Engineer: The target is a bacterial DUF5615 domain-containing protein, or one domain of it: MKLLADENIDKPIVARLRVDGHIVFYVAEIGPGLPDNKVIELSNKEEALLLTADKDFGELVFRQSLIMQGVILIRLAGLPSGYKAELVSKVIKEHI

The starting binder is a nanobody, numbered sequentially along its chain: QVQLQESGGGLVQAGGSLRLSCAASGRTSGILAVGWFRQAPGKEREFVAAVMWSSGSTYNADSVKGRFTISRDNAKNTVSLQMNSLKPEDTAVYYCAAYGLSGARELDIFYWGQGTQVTVSS

This is the structural model for those sequences.
């Protein structure tokens, strides 16, 4: 599956999704500080599902249907990044 | 919808032990992890421990490491928190919380239990 991980997504999450066999475009690798409108543009160009930890951005994308493949907001309070990666891995597998 | 019901709270002397239980009922298939949080008077709710539903992996906050043990009984849809060597600073309302995907778009805590009071006297 193609995924776009916003800059605020932890590296262990991206690493786990790549090990799982997904194609992951990671904003922190492509261009740190990429504006939201460019993140949206890239997600649609690559036909990728957006992953973000930013509540306002995630809700805007969802409410206005800005990304054709959709968006998942990740807000797993208290969990270390490795455990967050386990949960994200499971969710992505079940949504394909 | 899922429901979480805590039990096992009470009054205990410092150095004592308590075992909290969190019983999950209703639509439990959406649970990906269960955590315990606590809130002392005048403080924000803080993470205590969590167990991953599928792998059984556990994690404890540093403040309770070595004293608290979280466990899951899959047959009963119950998560327990064994609290040993209790200190007065462990006094709080303890909440269990379910992590999962809500509305196919938000991976977060989607349900909080009502809470159970734990009071540790000196």

Where do they meet?

Analyst: The site takes in the target's strand from Val71 to Ile74, the following loop through Pro80, the helix from Gly82 to Val91, and Glu59 and Phe62 on another helix. The binder's CDR3 runs along the strand, CDR1 and CDR2 face the first of those helices, and framework Phe47 covers the loop. Nothing here is measured: structures and binding effects alike are computed.

Engineer: The first round changes the binder by Leu32→Asp + Ser55→Gly + Tyr99→Trp + Leu101→Val. What happens?

Analyst: It ranks far worse. Originally, Leu32 leans on the target's Lys90, Ser55 hydrogen-bonds to Glu86, Tyr99 covers Leu76 and Leu79, and Leu101 meets Val91. The variant cannot be placed reliably, so its contacts are unknown and no single substitution can be blamed.

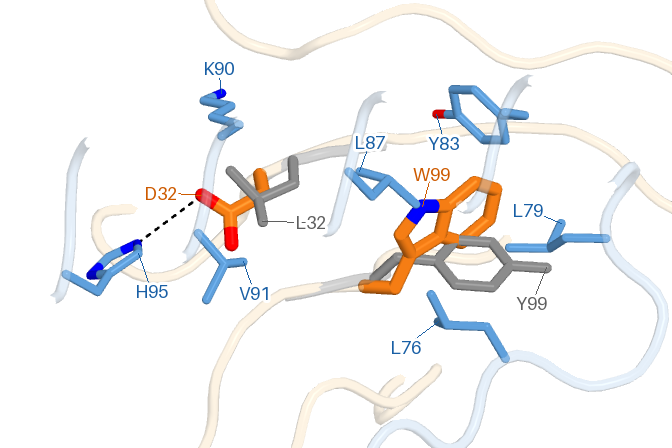
Tyr99→Trp and Leu32→Asp near the target's Leu76, Leu79 and Lys90, with old side chains gray, new ones orange and target residues blue. Only one of the repeated predictions is pictured each time, with dashes for its possible hydrogen bonds; only those that persist from model to model count as bonds in the text.

Engineer: What about Ala50→Arg + Met52→Ile + Glu106→Gln?

Analyst: Predicted affinity falls sharply, again with no trustworthy pose. In CDR2, Met52 originally spans the target's Leu79, Tyr83, Glu86 and Leu87, while Ala50 just grazes Leu79. A branched isoleucine and a long, charged arginine may both fit that largely nonpolar patch poorly.

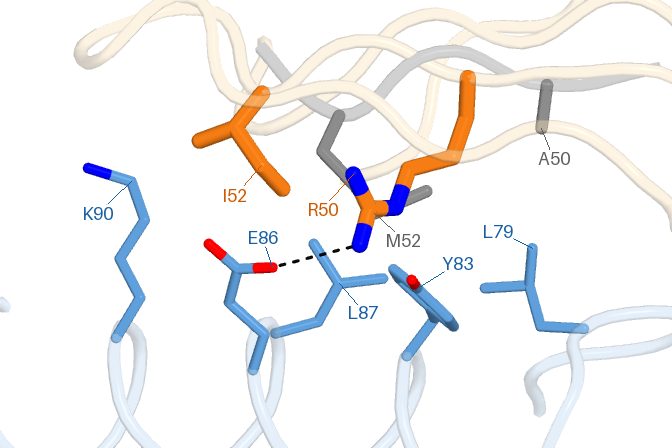
Met52→Ile and Ala50→Arg beside the target's Leu79, Tyr83, Glu86 and Leu87.

Engineer: And Leu32→Tyr + Ser55→Arg + Leu101→Phe + Asp108→Phe?

Analyst: The calculation strongly disfavors it. Tyr32 adds hydrogen bonds to the target's Glu94 and His95, and Phe101 also reaches His95. But position 55 trades its bond to Glu86 for a positive charge near the target's Lys90, and Phe108 only skims Arg75, where aspartate rested. Those costs may outweigh the gains.

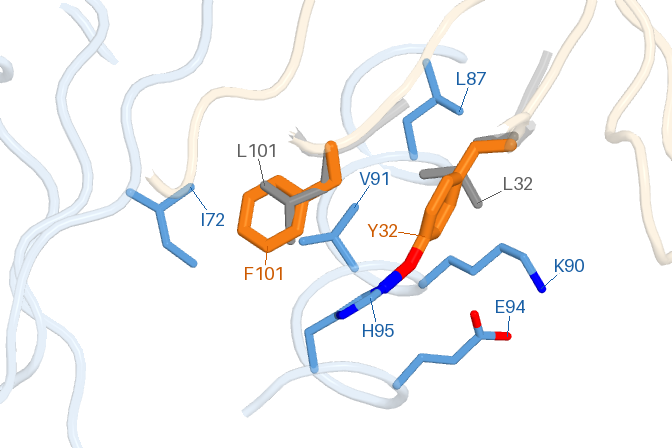
Leu32→Tyr and Leu101→Phe near the target's Lys90, Val91, Glu94 and His95.

Engineer: How does Leu101→Ile do alone?

Analyst: It is inferior by the score. This CDR3 residue keeps the target's Val91 and adds His95, while contact with Phe62 passes from the binder's Arg105 to Ala104. The contacts don't explain the decline, though branching next to the backbone might disturb the loop.

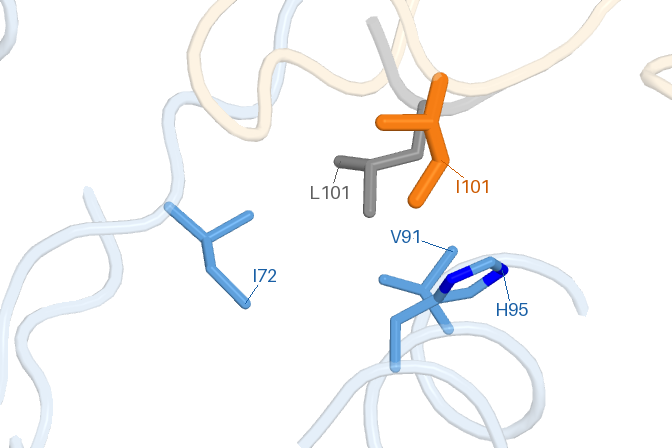
Leu101→Ile beside the target's Val91 and His95.

Engineer: And Leu101→Tyr?

Analyst: That is predicted to diminish binding greatly. Tyrosine retains the target's Val91 and hydrogen-bonds to Glu94, with no contact lost. As with isoleucine, added contacts bring no benefit, which suggests that leucine's particular shape suits this spot.

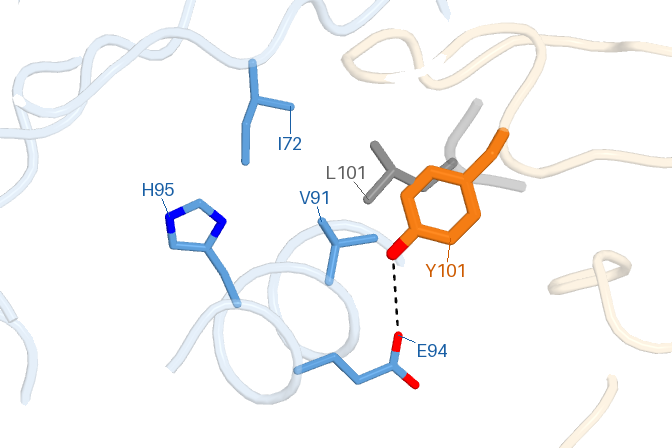
Leu101→Tyr beside the target's Val91 and Glu94.

Engineer: What comes of Leu32→Tyr + Tyr99→Phe + Leu107→Lys + Asp108→Glu?

Analyst: It ranks far worse and has no dependable pose. The binder's Leu107 normally nestles among the target's Leu76, Leu87, Val88 and Val91, its backbone paired with Leu73 and Arg75. Burying lysine's charge there is a likely cost. Phe99 also lacks the hydroxyl of Tyr99, a residue that hydrogen-bonds to the target's Ala77 backbone.

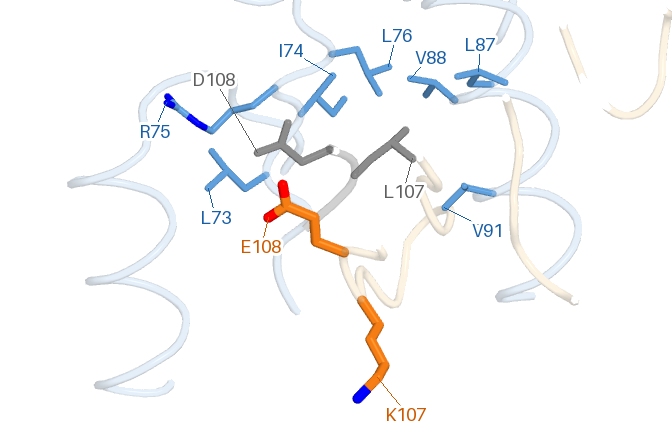
Leu107→Lys and Asp108→Glu, laid onto the earlier design's pose, near the target's Arg75, Leu76, Val88 and Val91.

Engineer: How about Ser55→Asn + Tyr59→His + Tyr99→Glu + Leu107→Phe?

Analyst: Predicted affinity drops steeply. Phe107 keeps the backbone pairing and reaches the target's Ile72 and Ile74, but loses Leu87. Glu99 leaves Leu76 and Leu79 to hydrogen-bond with Tyr83, and the bond to Glu86 passes from position 55 to the binder's His59. A charge in nonpolar surroundings or an oversized ring could be responsible.

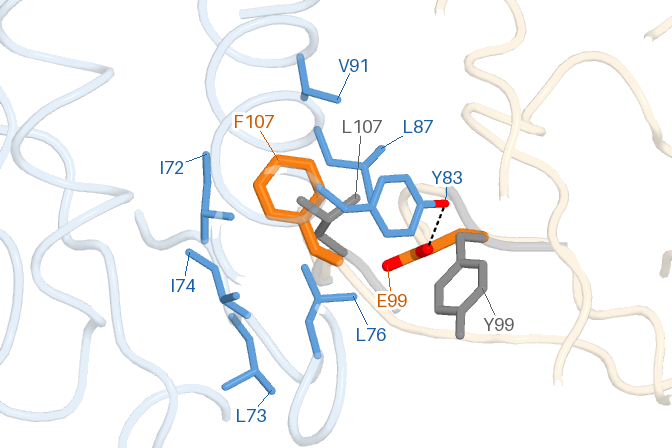
Leu107→Phe and Tyr99→Glu among the target's Ile72, Ile74, Leu76 and Tyr83.

Engineer: And Ala33→Gly + Ala50→Leu + Leu101→Val?

Analyst: This is far inferior by the score, and its placement is uncertain. The original residues touch the target's Leu87, Leu79 and Val91, respectively, Ala50 only lightly. Valine may share isoleucine's difficulty at 101, or leucine may crowd position 50. The starting sequence remains the working design.

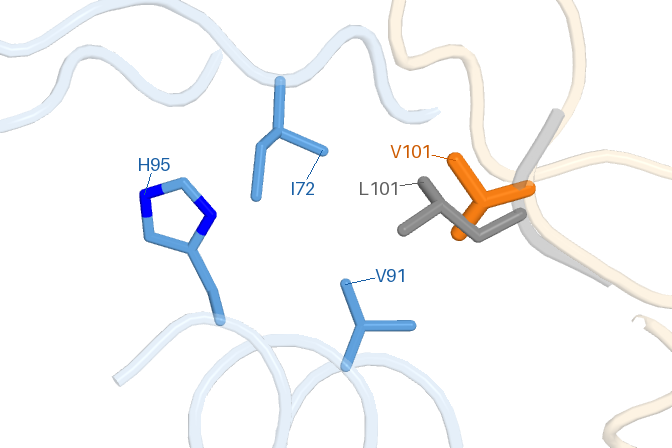
Leu101→Val near the target's Ile72, Val91 and His95.

Engineer: What does Arg105→Trp do?

Analyst: It is predicted to boost binding and becomes the working design. Like arginine, tryptophan contacts the target's Phe62 and pairs its backbone with Leu73, but it also lies against Glu59 and Leu73. The broad ring probably covers this surface more fully. Nearby, the binder's Leu107 gains Ile74 and loses Leu87.

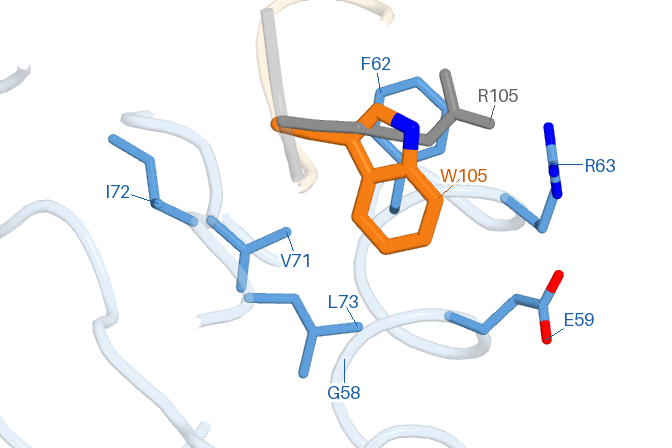
Arg105→Trp beside the target's Glu59, Phe62 and Leu73.

Engineer: On that background, what about Ala33→Gly?

Analyst: The ranking is essentially unchanged, and the working design keeps alanine. This CDR1 residue only brushes the target's Leu87, and glycine makes no lasting contact. Other contacts shuffle, with the binder's Ala50 gaining Tyr83 and Met52 losing Leu79, but the methyl group seems dispensable.

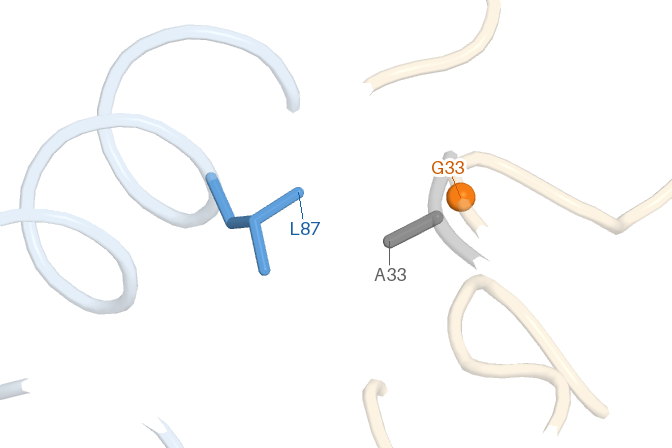
Ala33→Gly near the target's Leu87.

Engineer: And Tyr99→Thr + Trp105→Arg + Asp108→Glu?

Analyst: The calculation favors it, and it becomes the working design. Thr99 gives up the target's Leu76, Ala77 and Leu79 to touch Leu87, while the binder's framework Phe37 gains Leu79 and Phe47 gains Pro80. Arg105 relinquishes the ring's extra contacts, and Glu108 loses aspartate's salt bridge to the target's Arg75. A smaller residue at 99 may let the framework settle against the target's loop, but the substitutions share the credit.

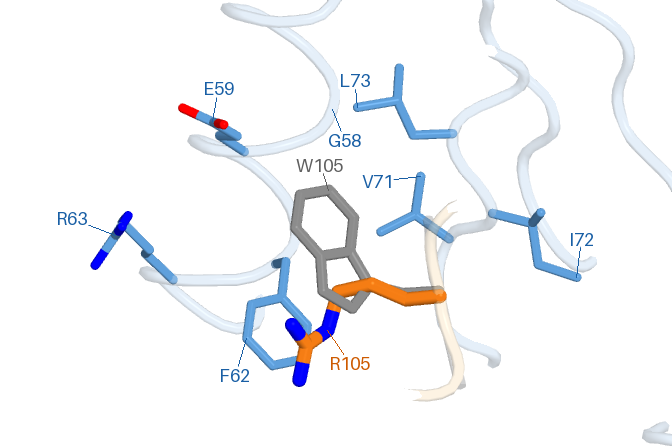
Trp105→Arg beside the target's Glu59, Phe62 and Leu73.

Engineer: How does Leu32→His fare?

Analyst: It is about level by the score and is not carried forward. Leucine by now only skirts the target's helix, whereas histidine rests on Lys90 and Val91 and hydrogen-bonds to Glu94. CDR2 also gains bonds to Glu86 while losing one to Lys90. Such exposed bonds may do little more than replace bonds to water.

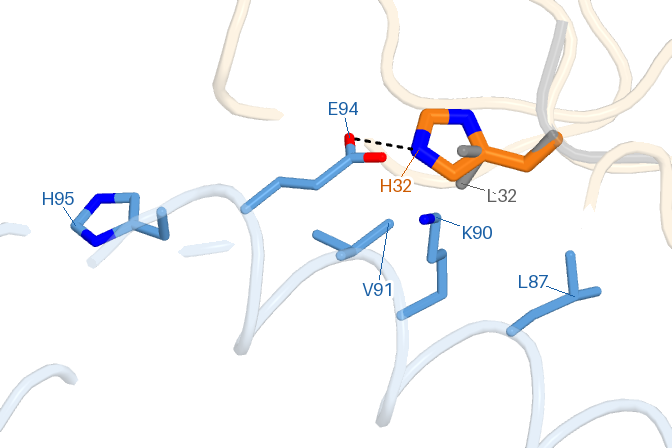
Leu32→His near the target's Lys90, Val91 and Glu94.

Engineer: What about Tyr59→Leu + Thr99→Ser + Glu106→Pro?

Analyst: It ranks much worse, without a credible pose. In the working design, the binder's Tyr59 lies across the target's Gly82, Tyr83 and Glu86, Thr99 touches Leu87, and Glu106 forms a salt bridge with Arg75. Position 106 sits between two residues paired with the target's backbone, so a proline there could distort that pairing.

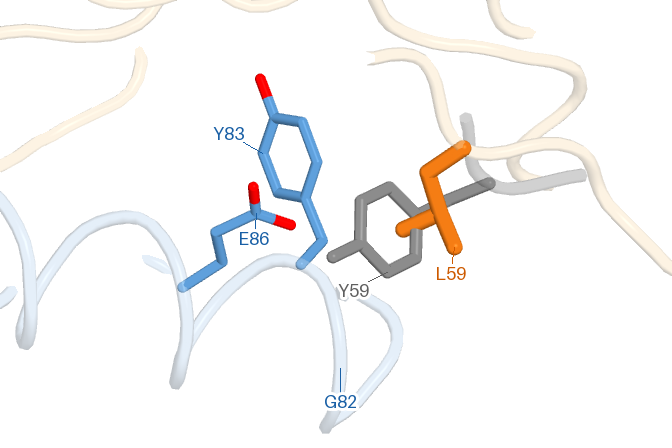
Tyr59→Leu beside the target's Gly82, Tyr83 and Glu86.

Engineer: And Ala50→Pro + Ser55→Asn + Thr99→Ser?

Analyst: A large fall in affinity is predicted. Pro50 still meets the target's Tyr83, and Ser99 keeps Leu87 while adding a hydrogen bond to Tyr83. Asn55 loses serine's faint contact with Glu86, and the binder's Met52 slips off Tyr83. These modest shifts hardly explain the drop, though proline may strain the strand leading into CDR2.

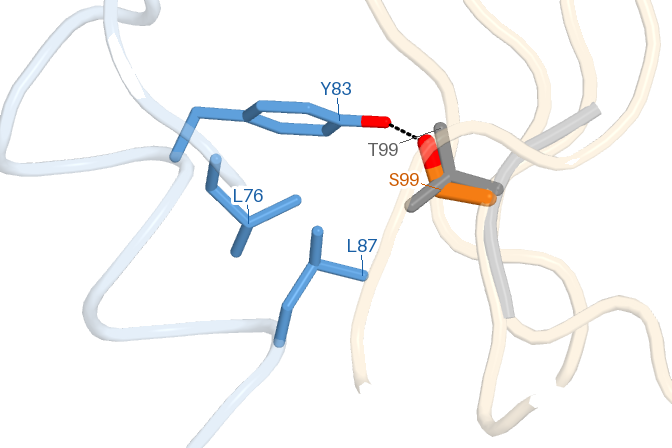
Thr99→Ser near the target's Tyr83 and Leu87.

Engineer: How about Met52→Tyr + Tyr59→Leu + Arg105→Asp?

Analyst: It is heavily disfavored by the calculation. Tyr52 keeps methionine's contacts and adds the target's Lys90, but the binder's Leu59 retains only Tyr83, losing Gly82 and Glu86. Asp105 preserves the backbone pairing yet brings negative charge toward the target's Glu59. Lost coverage and repulsion are both plausible causes.

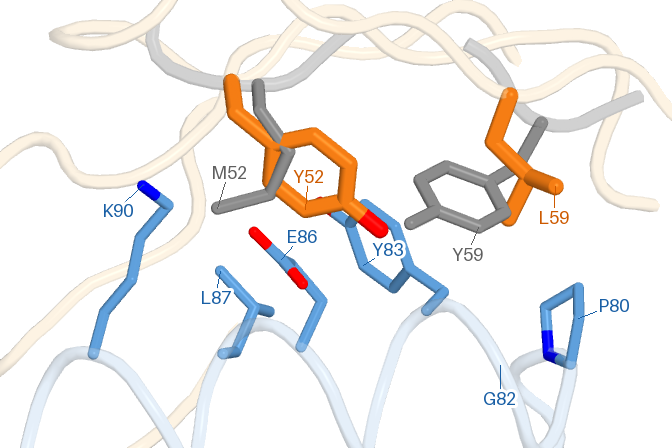
Met52→Tyr and Tyr59→Leu along the target's Gly82, Tyr83, Glu86 and Lys90.

Engineer: And Tyr59→Val by itself?

Analyst: That is predicted to diminish binding. Valine touches the target's Pro80 and Tyr83 but no longer reaches Gly82 or Glu86. The binder's Phe47 loses Tyr83 and Thr99 loses Leu87, and new hydrogen bonds from CDR2 apparently don't compensate. Tyrosine's long, flat side chain seems better suited to lying along this helix.

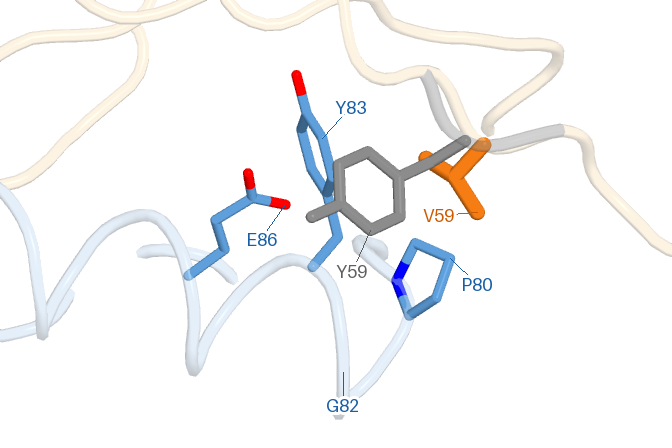
Tyr59→Val beside the target's Pro80, Gly82, Tyr83 and Glu86.

Engineer: What happens with Ala33→Gly + Ser57→Asn + Gly100→Gln + Glu106→Ile?

Analyst: Predicted affinity rises, and all four enter the working design. Asn57 hydrogen-bonds to the target's Glu86, where serine had no steady contact, and the binder's Ser55 and Tyr59 join it. Ile106 stays on Leu73 and sacrifices the salt bridge to Arg75, but removes a negative charge near the target's Glu59, which now pairs with the binder's Arg105. Gly33 makes only faint contact and Gln100 nothing lasting. Relieved repulsion and the bonds to Glu86 are likely contributors, though neither is isolated.

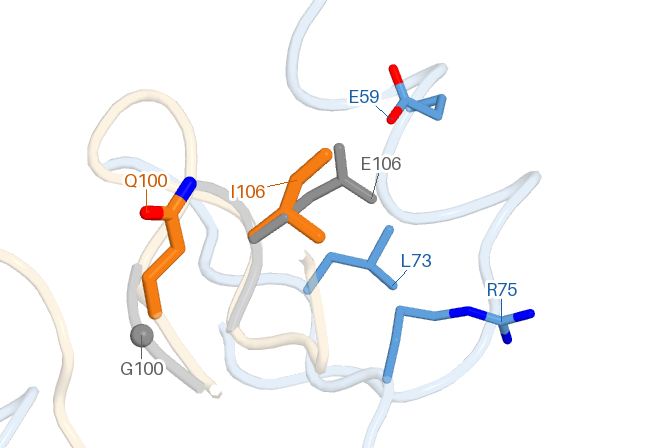
Glu106→Ile and Gly100→Gln, with the target's Glu59, Leu73 and Arg75.

Engineer: Which design is best overall?

Analyst: That one, carrying Ala33→Gly + Ser57→Asn + Tyr99→Thr + Gly100→Gln + Glu106→Ile + Asp108→Glu relative to the start. It ranks far better than the starting nanobody, and its interface is predicted with confidence: QVQLQESGGGLVQAGGSLRLSCAASGRTSGILGVGWFRQAPGKEREFVAAVMWSSGNTYNADSVKGRFTISRDNAKNTVSLQMNSLKPEDTAVYYCAATQLSGARILEIFYWGQGTQVTVSS

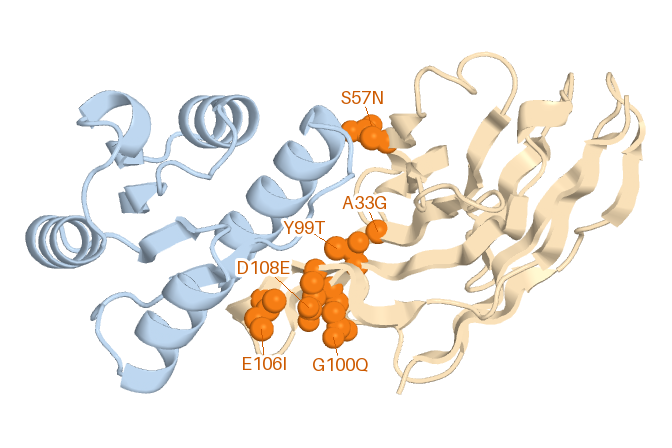
The final complex, with the target pale blue, the binder pale orange and side chains that differ from the start as orange spheres.

Engineer: So what does this target want from a binder?

Analyst: The predictions favor a CDR3 whose backbone pairs with the target's Leu73 and Arg75, with leucine at 107 filling the nonpolar pocket and leucine at 101 against Val91. Binder position 105 suits tryptophan or arginine over the target's Phe62. In the best design, arginine also pairs with the target's Glu59, beside an uncharged Ile106, and a small Thr99 accompanies framework phenylalanines covering the target's Leu79 and Pro80.

Along the helix, they favor the binder's Ala50, Met52 and Tyr59 around the target's Tyr83, with neutral hydrogen-bond donors at 55, 57 and 59 facing Glu86. Binder positions 32 and 33 show some tolerance.

They disfavor isoleucine or tyrosine at 101 and valine at 59. On weaker evidence from combined substitutions, they also argue against charge in the pocket at 107, like charges near the target's Glu59 or Lys90, bulky residues at 50, and proline at 50 or 106. Extra contacts at the rim, around the target's Glu94 and His95, bring no predicted gain.